Substitutions in an antibody Fv against a Fusobacterium MoaD/ThiS family protein

The target was a MoaD/ThiS family protein from Fusobacterium, possibly a single domain of it: MKINVKYLTKVQKVLGKKKEEFEIEQETDIKSFIENYLLKKHRELKDVFFSNGSYNEEILIFLNDNQETIEGSAKLGEGDNLTFMVAISGG

The starting binder was this antibody Fv: VH: QVQLVQSGAEVKKPGASVKVSCKASGYTFEDYLINWVRQAPGQGLEWMGWIIPDAELKNYAQKVQGRVTMTADTSTSTAYMDLRSLRSDDTAVYYCARLDLDRGIDGLDVWGQGTTVTVSS VL: DIVMTQTPLSLSVTPGQPASISCKSSQSVLSTNGINTLYWYLQKPGQPPQLLIYKASNRFSGVPDRFSGSGSGTDFTLKISRVEAEDVGIYYCMQNSRFTLTFGQGTKVEIK

Here is the predicted structure of the unmutated complex.
């Protein structure tokens, strides 16, 4: 399955790219995608996605047109568009 | 010079649609969200929604959900707001404004000049 | 939605005197990173709104130092230490929590 990923704001700046395709073997939730695909490929995003040993609450996630949470049950499938951004610039 | 320039005034009948344009210049269009805010005569500011131009992701205010479509054309640095099934209480000045998410402001820092939309029978 | 309530709704000020505007939110606008997502705007007659204060207390570029913002969580204040003729207009607070923006009703400031 092919997932279209877009990166905005701080996520884009840290990674140095705006978009990317991922090949996933089966439907997966957003948390598993981040941990097993995104952060495996792009270790430099760890400090963007984690703060004080937990997920950064200022990360915004959009699956197609819907805002989702990291801990949500939404599943990624063929042709889905997944967007990551940081909403509030941290101090 | 950073600038948002909007299309001209519109006069519409109830049930019609209006499409307002917002052309950006002087900055990297895809780095900022475009928000739409309206102001009815003698009233306060009402947020209508935003679009992320590069991703074309949108978030609409519940009051206008189902009647509004926001789009962007990154090749022309232009955002659009299309409001359908117009009613007399849609009479307002419509503003576009950019929102900076990555420069430490995180607020509406530049506004267009406004577009007056009048809906009358 | 987070409701933003401004008081007073109208204010008549002698030139050179201070002005103070209150903005209260129906729930906290303090982010988990300790940032107040609260903004102040001025709409001068016949003009679009312009940003004055971002993140509760930071003056935007070019804003005179007679404008100051304070507060945290649910209670915020905009102060103008000495009102000038060019400060006439409608002042709005705005919150930007959870990416759903809401404005206060506005406070009209006039010179008497």
């Amino acid at each position: 399955m092919k997932i279209n990923v877009k990166y905005l704001t701080k996520v884009q700046k840290v990674l140095g790219k705006k978009k990317e395709e991922f090949e996933i073997e089966q439907e997966t939730d957003i948390k598993s995608f981040i941990e097993n695909y995104l952060l495996k490929k792009h270790r430099e995003l760890k400090d963007v996605f984690f703060s004080n040993g937990s997920y950064n609450e200022e990360i915004l996630i959009f699956l197609n047109d819907n805002q989702e949470t990291i801990e949500g049950s939404a599943k990624l499938g063929e042709g889905d568009n997944l967007t990551f951004m940081v909403a509030i610039s941290g101090g | 010079q950073v600038q948002l320039v909007q299309s001209g005034a519109e006069v519409k009948k109830p049930g019609a649609s209006v499409k307002v344009s917002c052309k950006a210049s002087g900055y990297t269009f895809e780095d900022y969200l475009i928000n739409w805010v309206r102001q009815a005569p003698g009233q306060g500011l009402e947020w209508m929604g935003w679009i992320i131009p590069d991703a074309e992701l949108k978030n609409y205010a519940q009051k206008v959900q189902g009647r509004v479509t926001m789009t962007a054309d990154t090749s022309t640095s232009t955002a659009y707001m299309d409001l359908r099934s117009l009613r007399s209480d849609d009479t307002a000045v419509y503003y576009c404004a950019r929102l900076d998410l990555d420069r430490g402001i995180d607020g509406l820092d530049v506004w267009g000049q406004g577009t007056t939309v009048t809906v009358s029978s | 939605d987070i409701v933003m309530t401004q008081t007073p709704l109208s204010l008549s000020v002698t030139p050179g005197q201070p002005a103070s505007i209150s903005c209260k939110s129906s729930q906290s606008v303090l982010s988990t990173n300790g940032i107040n997502t609260l903004y102040w705007y001025l709409q001068k007659p016949g003009q679009p709104p312009q940003l004055l204060i971002y993140k509760a207390s930071n003056r935007f570029s070019g804003v005179p130092d007679r404008f100051s913002g304070s507060g945290s969580g649910t209670d915020f204040t905009l102060k103008i230490s000495r009102v000038e003729a060019e400060d006439v207009g409608i002042y709005y607070c705005m919150q930007n929590s959870r990416f759903t923006l809401t404005f206060g009703q506005g406070t009209k400031v006039e010179i008497k």

The site combined hydrophobic strand residues (L8, L60, F62, M85), a polar stretch including T9, K13 and K18, an acidic loop at E57 and E58, and the tail from A87 to G91. Binder residues carry the label VH or VL, target residues carry none, and numbering is sequential along each chain. All structures and effects here were computed for the binding interface, and none was measured.

The first mutant combined VH W50→G and VL I35→Y. The tryptophan had rested on F62, and the isoleucine on I88 and G90. The pair scored below the starting design. No reliable binding pose emerged, perhaps because glycine left F62 uncovered or tyrosine crowded the tail.

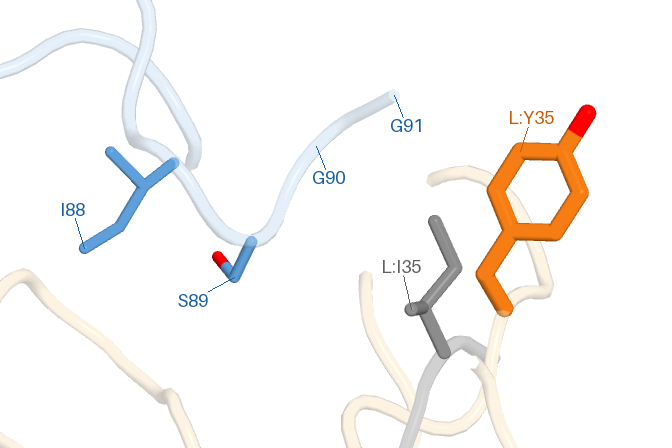
VL I35→Y is shown beside I88 to G91, with the old side chain gray, the new one orange and the target's residues blue. The close-ups each come from a single predicted structure, whose polar contacts are dashed; the text follows the consensus of the predictions, so the two can differ.

Next came VH D106→L with VL R98→T. The aspartate had touched I88 and hydrogen-bonded to S89, while the arginine grazed Q67. The predicted effect was negative. The pose was uncertain, though leucine's inability to form side-chain hydrogen bonds may have mattered.

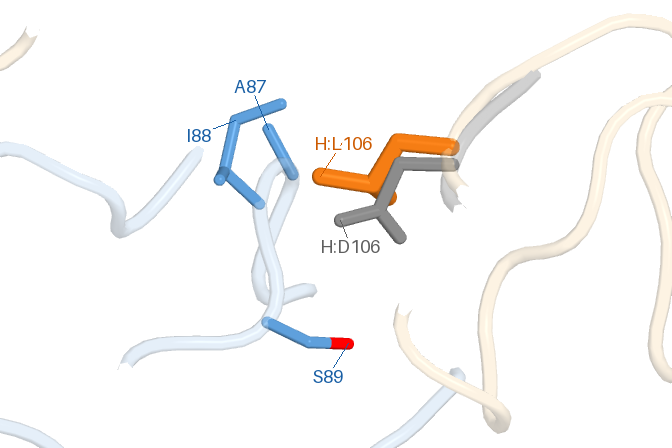
VH D106→L is overlaid on the earlier design's pose, beside A87, I88 and S89.

The third mutant paired VH L101→H, where leucine lay against T9, with VH D106→Y, where aspartate met I88 and S89. This was a predicted gain, and it became the running best. Histidine stayed on T9, while tyrosine lay against I88 and hydrogen-bonded to the G90 backbone. VL N33 gained a bond to the I88 backbone, and VH L57 left T83. The tail may have been better seated, but neither substitution could take sole credit.

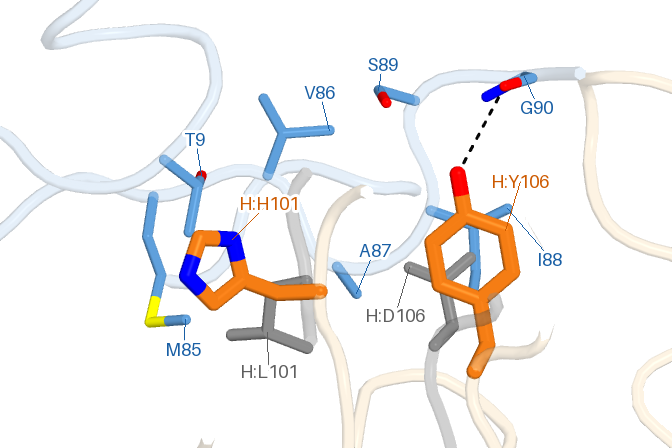
VH D106→Y and VH L101→H appear with T9 and M85 to G90.

On that background, VH I52→Y replaced a CDR-H2 residue that touched M85. Predicted affinity rose, and the substitution was kept. Tyrosine lay against L8, and VH D31 formed a salt bridge with K18. VH Y106 added contact with A87 and S89, although it and VL I35 both let go of G90. The larger ring probably shifted the fit across the interface.

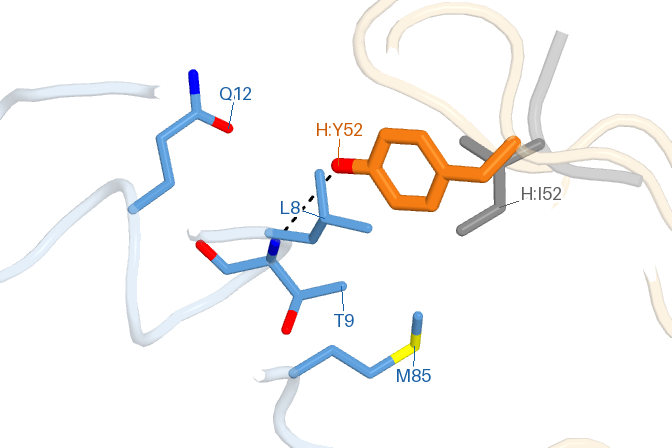
VH I52→Y is shown among L8, T9, Q12 and M85.

VH H101→K was then tried with VL R98→Q. The histidine had touched T9, and the arginine by now lay on L60 and hydrogen-bonded to the E57 backbone. The predicted loss was large. Without a dependable pose, a poor fit of lysine at T9 could not be separated from the loss of arginine's contacts.

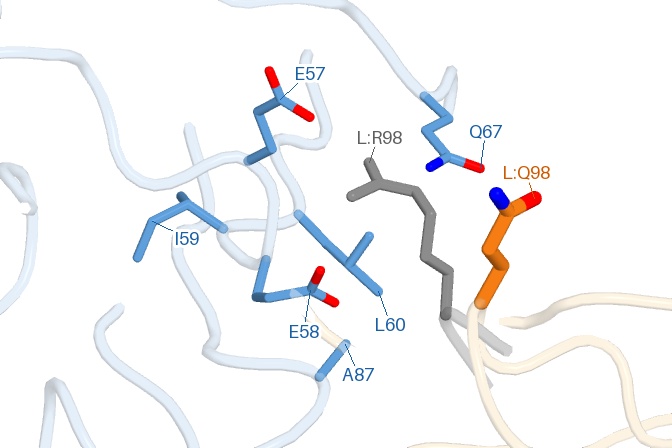
VL R98→Q is overlaid on the earlier design's pose, near E57, E58 and L60.

The sixth mutant carried VH L57→V, at a contact with F62, and VL R98→L, at the contacts with E57 and L60. It scored below the running best. Valine still reached F62 and leucine met E58 and L60, but the bond to E57 disappeared, as did that from VL N33 to I88. New contacts elsewhere, including VH W50 on M85, apparently did not compensate.

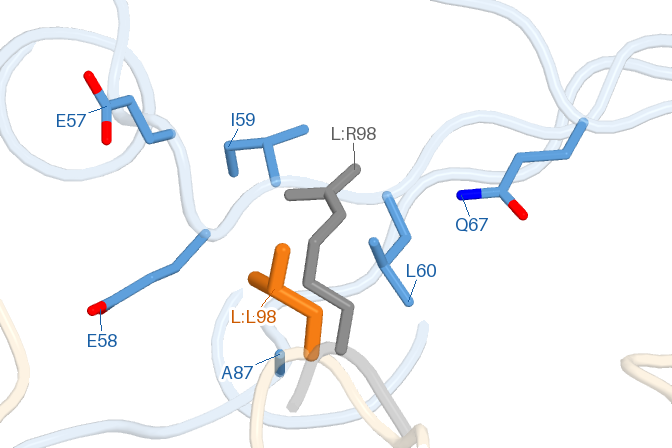
VL R98→L appears with E57 to L60, Q67 and A87.

In CDR-H3, VH H101→S and VH D102→K replaced the histidine on T9 and an aspartate salt-bridged to K13. Predicted affinity fell sharply. Neither new residue held a lasting contact, and VL N33 lost its bond to I88. Serine was probably too short, and lysine may have been repelled by K13.

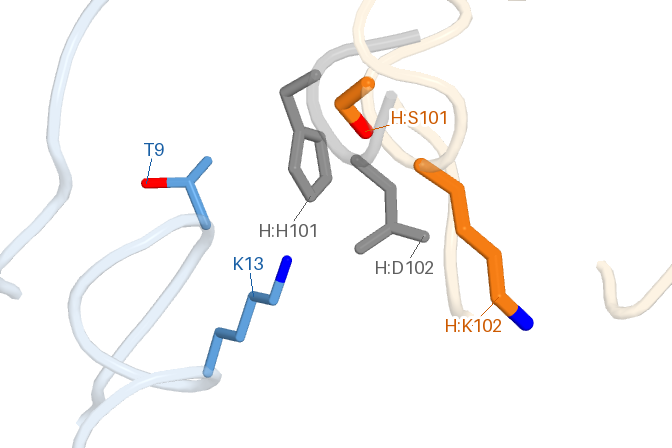
VH H101→S and VH D102→K are shown with T9 and K13.

The eighth mutant joined VH E30→W to VL K55→Q. The glutamate had only brushed K18, whereas the lysine hydrogen-bonded to the S89 backbone. The pair was expected to hurt. Tryptophan remained peripheral, glutamine merely grazed I88, and VH Y106 stopped packing against S89, suggesting a looser hold on the tail.

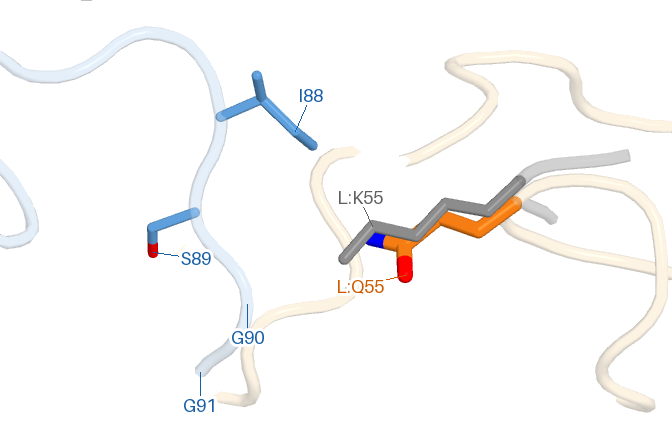
VL K55→Q appears beside I88 to G91.

VL F99→L, made alone, replaced a CDR-L3 ring spanning T9, L60, M85, V86 and A87. Predicted affinity was about unchanged, and the running best kept phenylalanine. Leucine touched only L60 and A87, so hydrophobic cover there may have been sufficient.

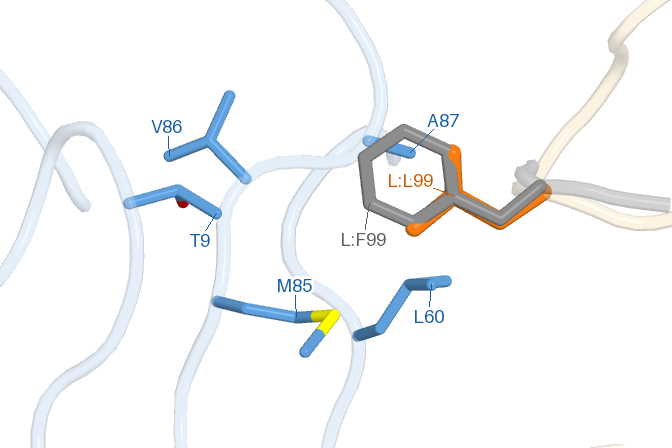
VL F99→L is shown with T9, L60 and M85 to A87.

In CDR-L1, VL T37→Y came with VL Y39→A. The threonine had sat against I88, which the tyrosine scarcely reached. This mutant scored far below the running best and had no trustworthy pose. Added bulk may have crowded I88, or alanine may have removed support for the binder's own loops.

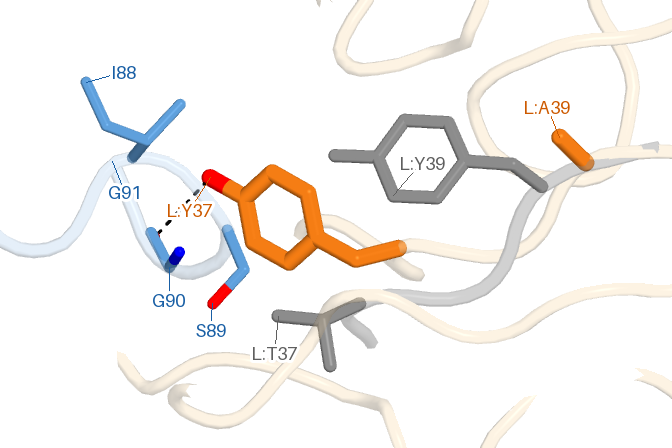
VL T37→Y and VL Y39→A appear beside I88 to G91.

The eleventh mutant combined VH A55→I and VL T32→S. The alanine had touched L8, while the threonine touched E57 and hydrogen-bonded to E58. The predicted effect was positive, and both were carried forward. Isoleucine reached K6 as well as L8, and serine preserved threonine's interactions. The extra packing was a plausible cause, although it was not tested separately.

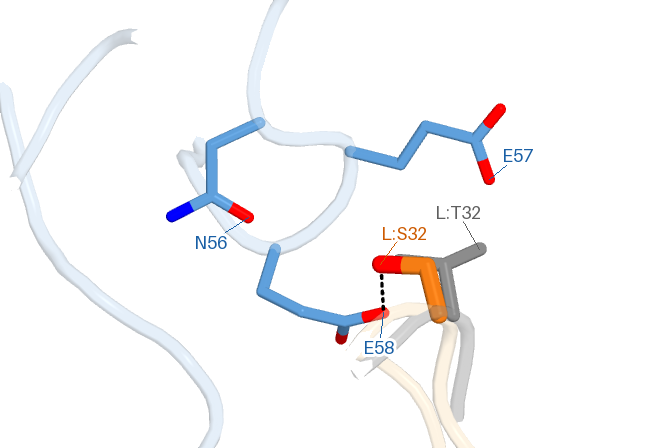
VL T32→S is shown with N56, E57 and E58.

VH H101→N then changed only the residue on T9. The result was a large predicted loss. Asparagine hardly reached T9, and VH Y106 lost its packing and hydrogen bond with S89, though some contacts formed elsewhere. Histidine's ring probably both covered T9 and helped position CDR-H3, which polarity alone could not do.

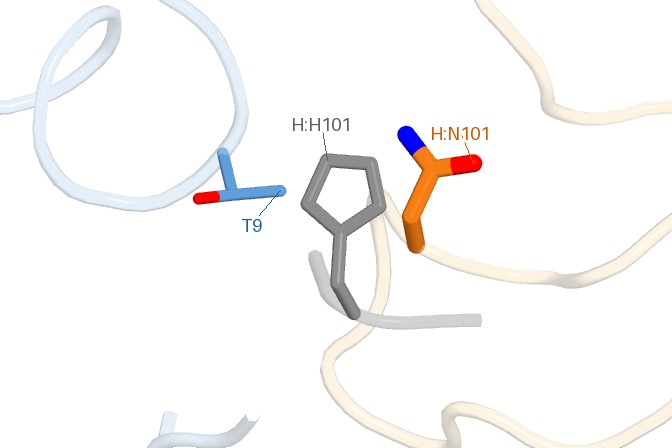
VH H101→N appears beside T9.

The thirteenth mutant paired the reversion VH Y106→D with VL R98→L. The tyrosine had lain along A87 to S89, hydrogen-bonding to S89, and the arginine had engaged E57 and L60. Predicted affinity fell steeply. Aspartate still bonded to S89 but packed only against I88, while leucine met E58, L60 and A87 without bonding to E57. VL S32 and VL N33 also lost hydrogen bonds. Bonding to S89 was apparently not enough to offset these changes.

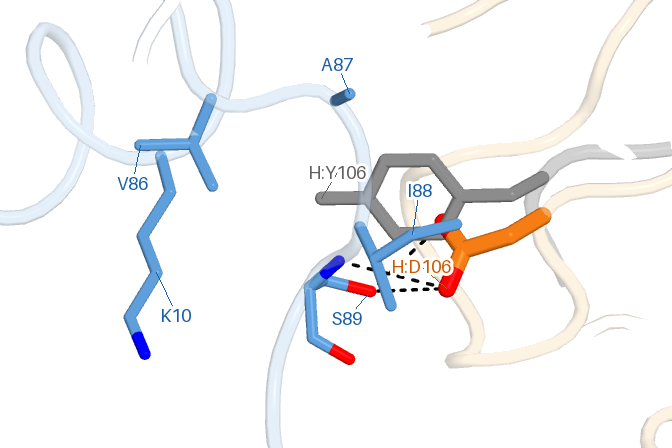
VH Y106→D is shown with K10 and V86 to S89.

VH Y52→I and VH Y106→D next restored the starting residues where tyrosines had covered L8 and A87 to S89. This was expected to hurt greatly. No pose could be assigned with confidence, but the result fitted the idea that one or both rings supplied important packing.

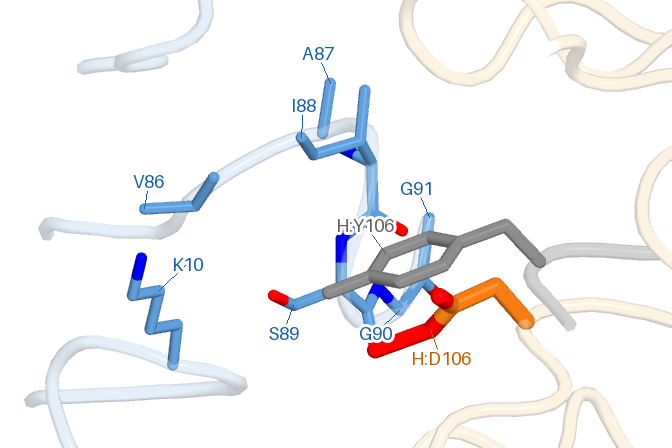
VH Y106→D appears with K10 and V86 to G91.

Another mutant combined VH D102→W with VL F99→Y. The aspartate now only skimmed K13, while the phenylalanine covered L60 and M85 to A87. The predicted effect was strongly negative. The pose was unresolved, leaving tryptophan's bulk and a hydroxyl on a hydrophobic patch as possible causes.

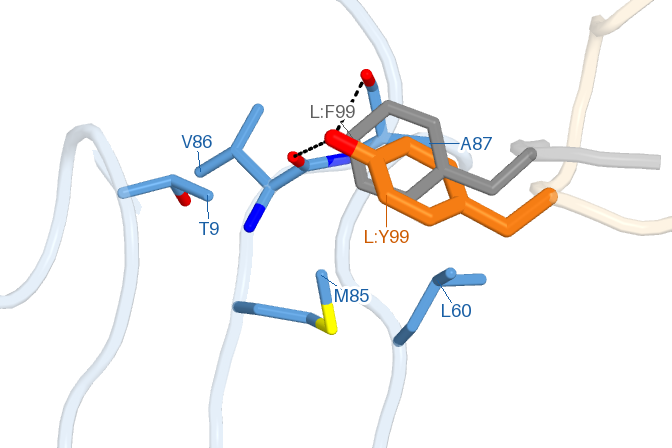
VL F99→Y is shown with T9, L60 and M85 to A87.

VH Y106→L and VL I35→T altered residues that both lay against I88 and S89. The mutant scored far below the running best. It gave no reliable pose, and the smaller side chains may have left the tail poorly enclosed.

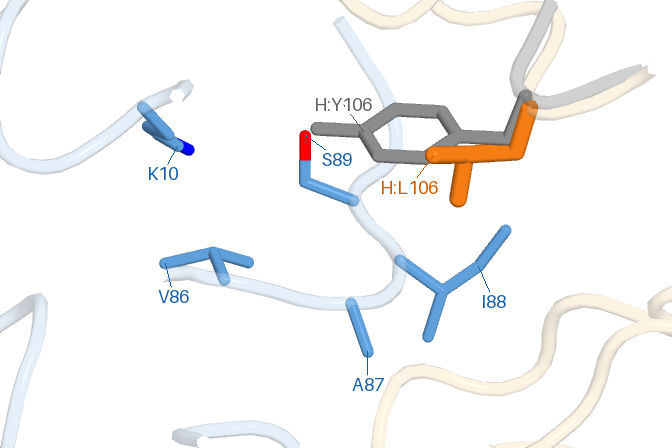
VH Y106→L is overlaid on the earlier design's pose, near K10 and V86 to S89.

The best design overall was the eleventh mutant, which scored far above the start and carried VH I52→Y, VH A55→I, VH L101→H, VH D106→Y and VL T32→S: VH: QVQLVQSGAEVKKPGASVKVSCKASGYTFEDYLINWVRQAPGQGLEWMGWIYPDIELKNYAQKVQGRVTMTADTSTSTAYMDLRSLRSDDTAVYYCARLDHDRGIYGLDVWGQGTTVTVSS VL: DIVMTQTPLSLSVTPGQPASISCKSSQSVLSSNGINTLYWYLQKPGQPPQLLIYKASNRFSGVPDRFSGSGSGTDFTLKISRVEAEDVGIYYCMQNSRFTLTFGQGTKVEIK

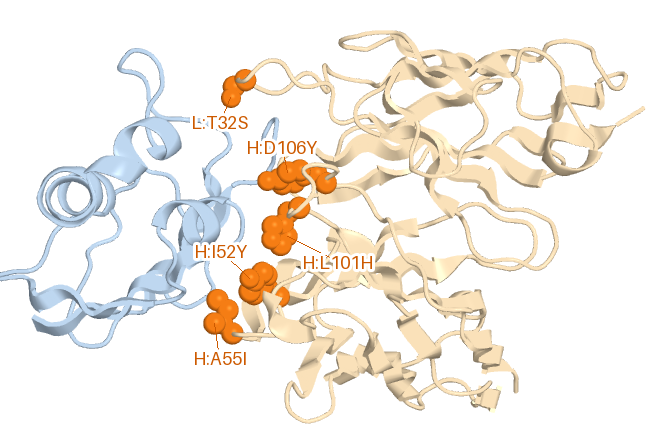
The whole final complex is shown with the target pale blue, the binder pale orange and side chains that differ from the start as orange spheres.

Taken together, the predictions favored a binder that enclosed the target's tail, with an aromatic ring at VH 106, compact packing from VL I35 and VL T37, and hydrogen bonds to its backbone from VL N33 and VL K55. On the strands they favored hydrophobic cover: VH Y52 and VH I55 on L8, VH W50 and VH L57 on F62, and phenylalanine or leucine at VL 99 on L60. T9 was best matched by histidine at VH 101, and the acidic loop by VL R98 and a small hydroxyl side chain at VL 32.

The predictions disfavored asparagine at VH 101, and preferred tyrosine to isoleucine at VH 52. Less certainly, because the substitutions came in pairs, they argued against removing the rings at VH 50 and VH 106, replacing the basic donors at VL 55 and VL 98, or putting lysine or tryptophan at VH 102.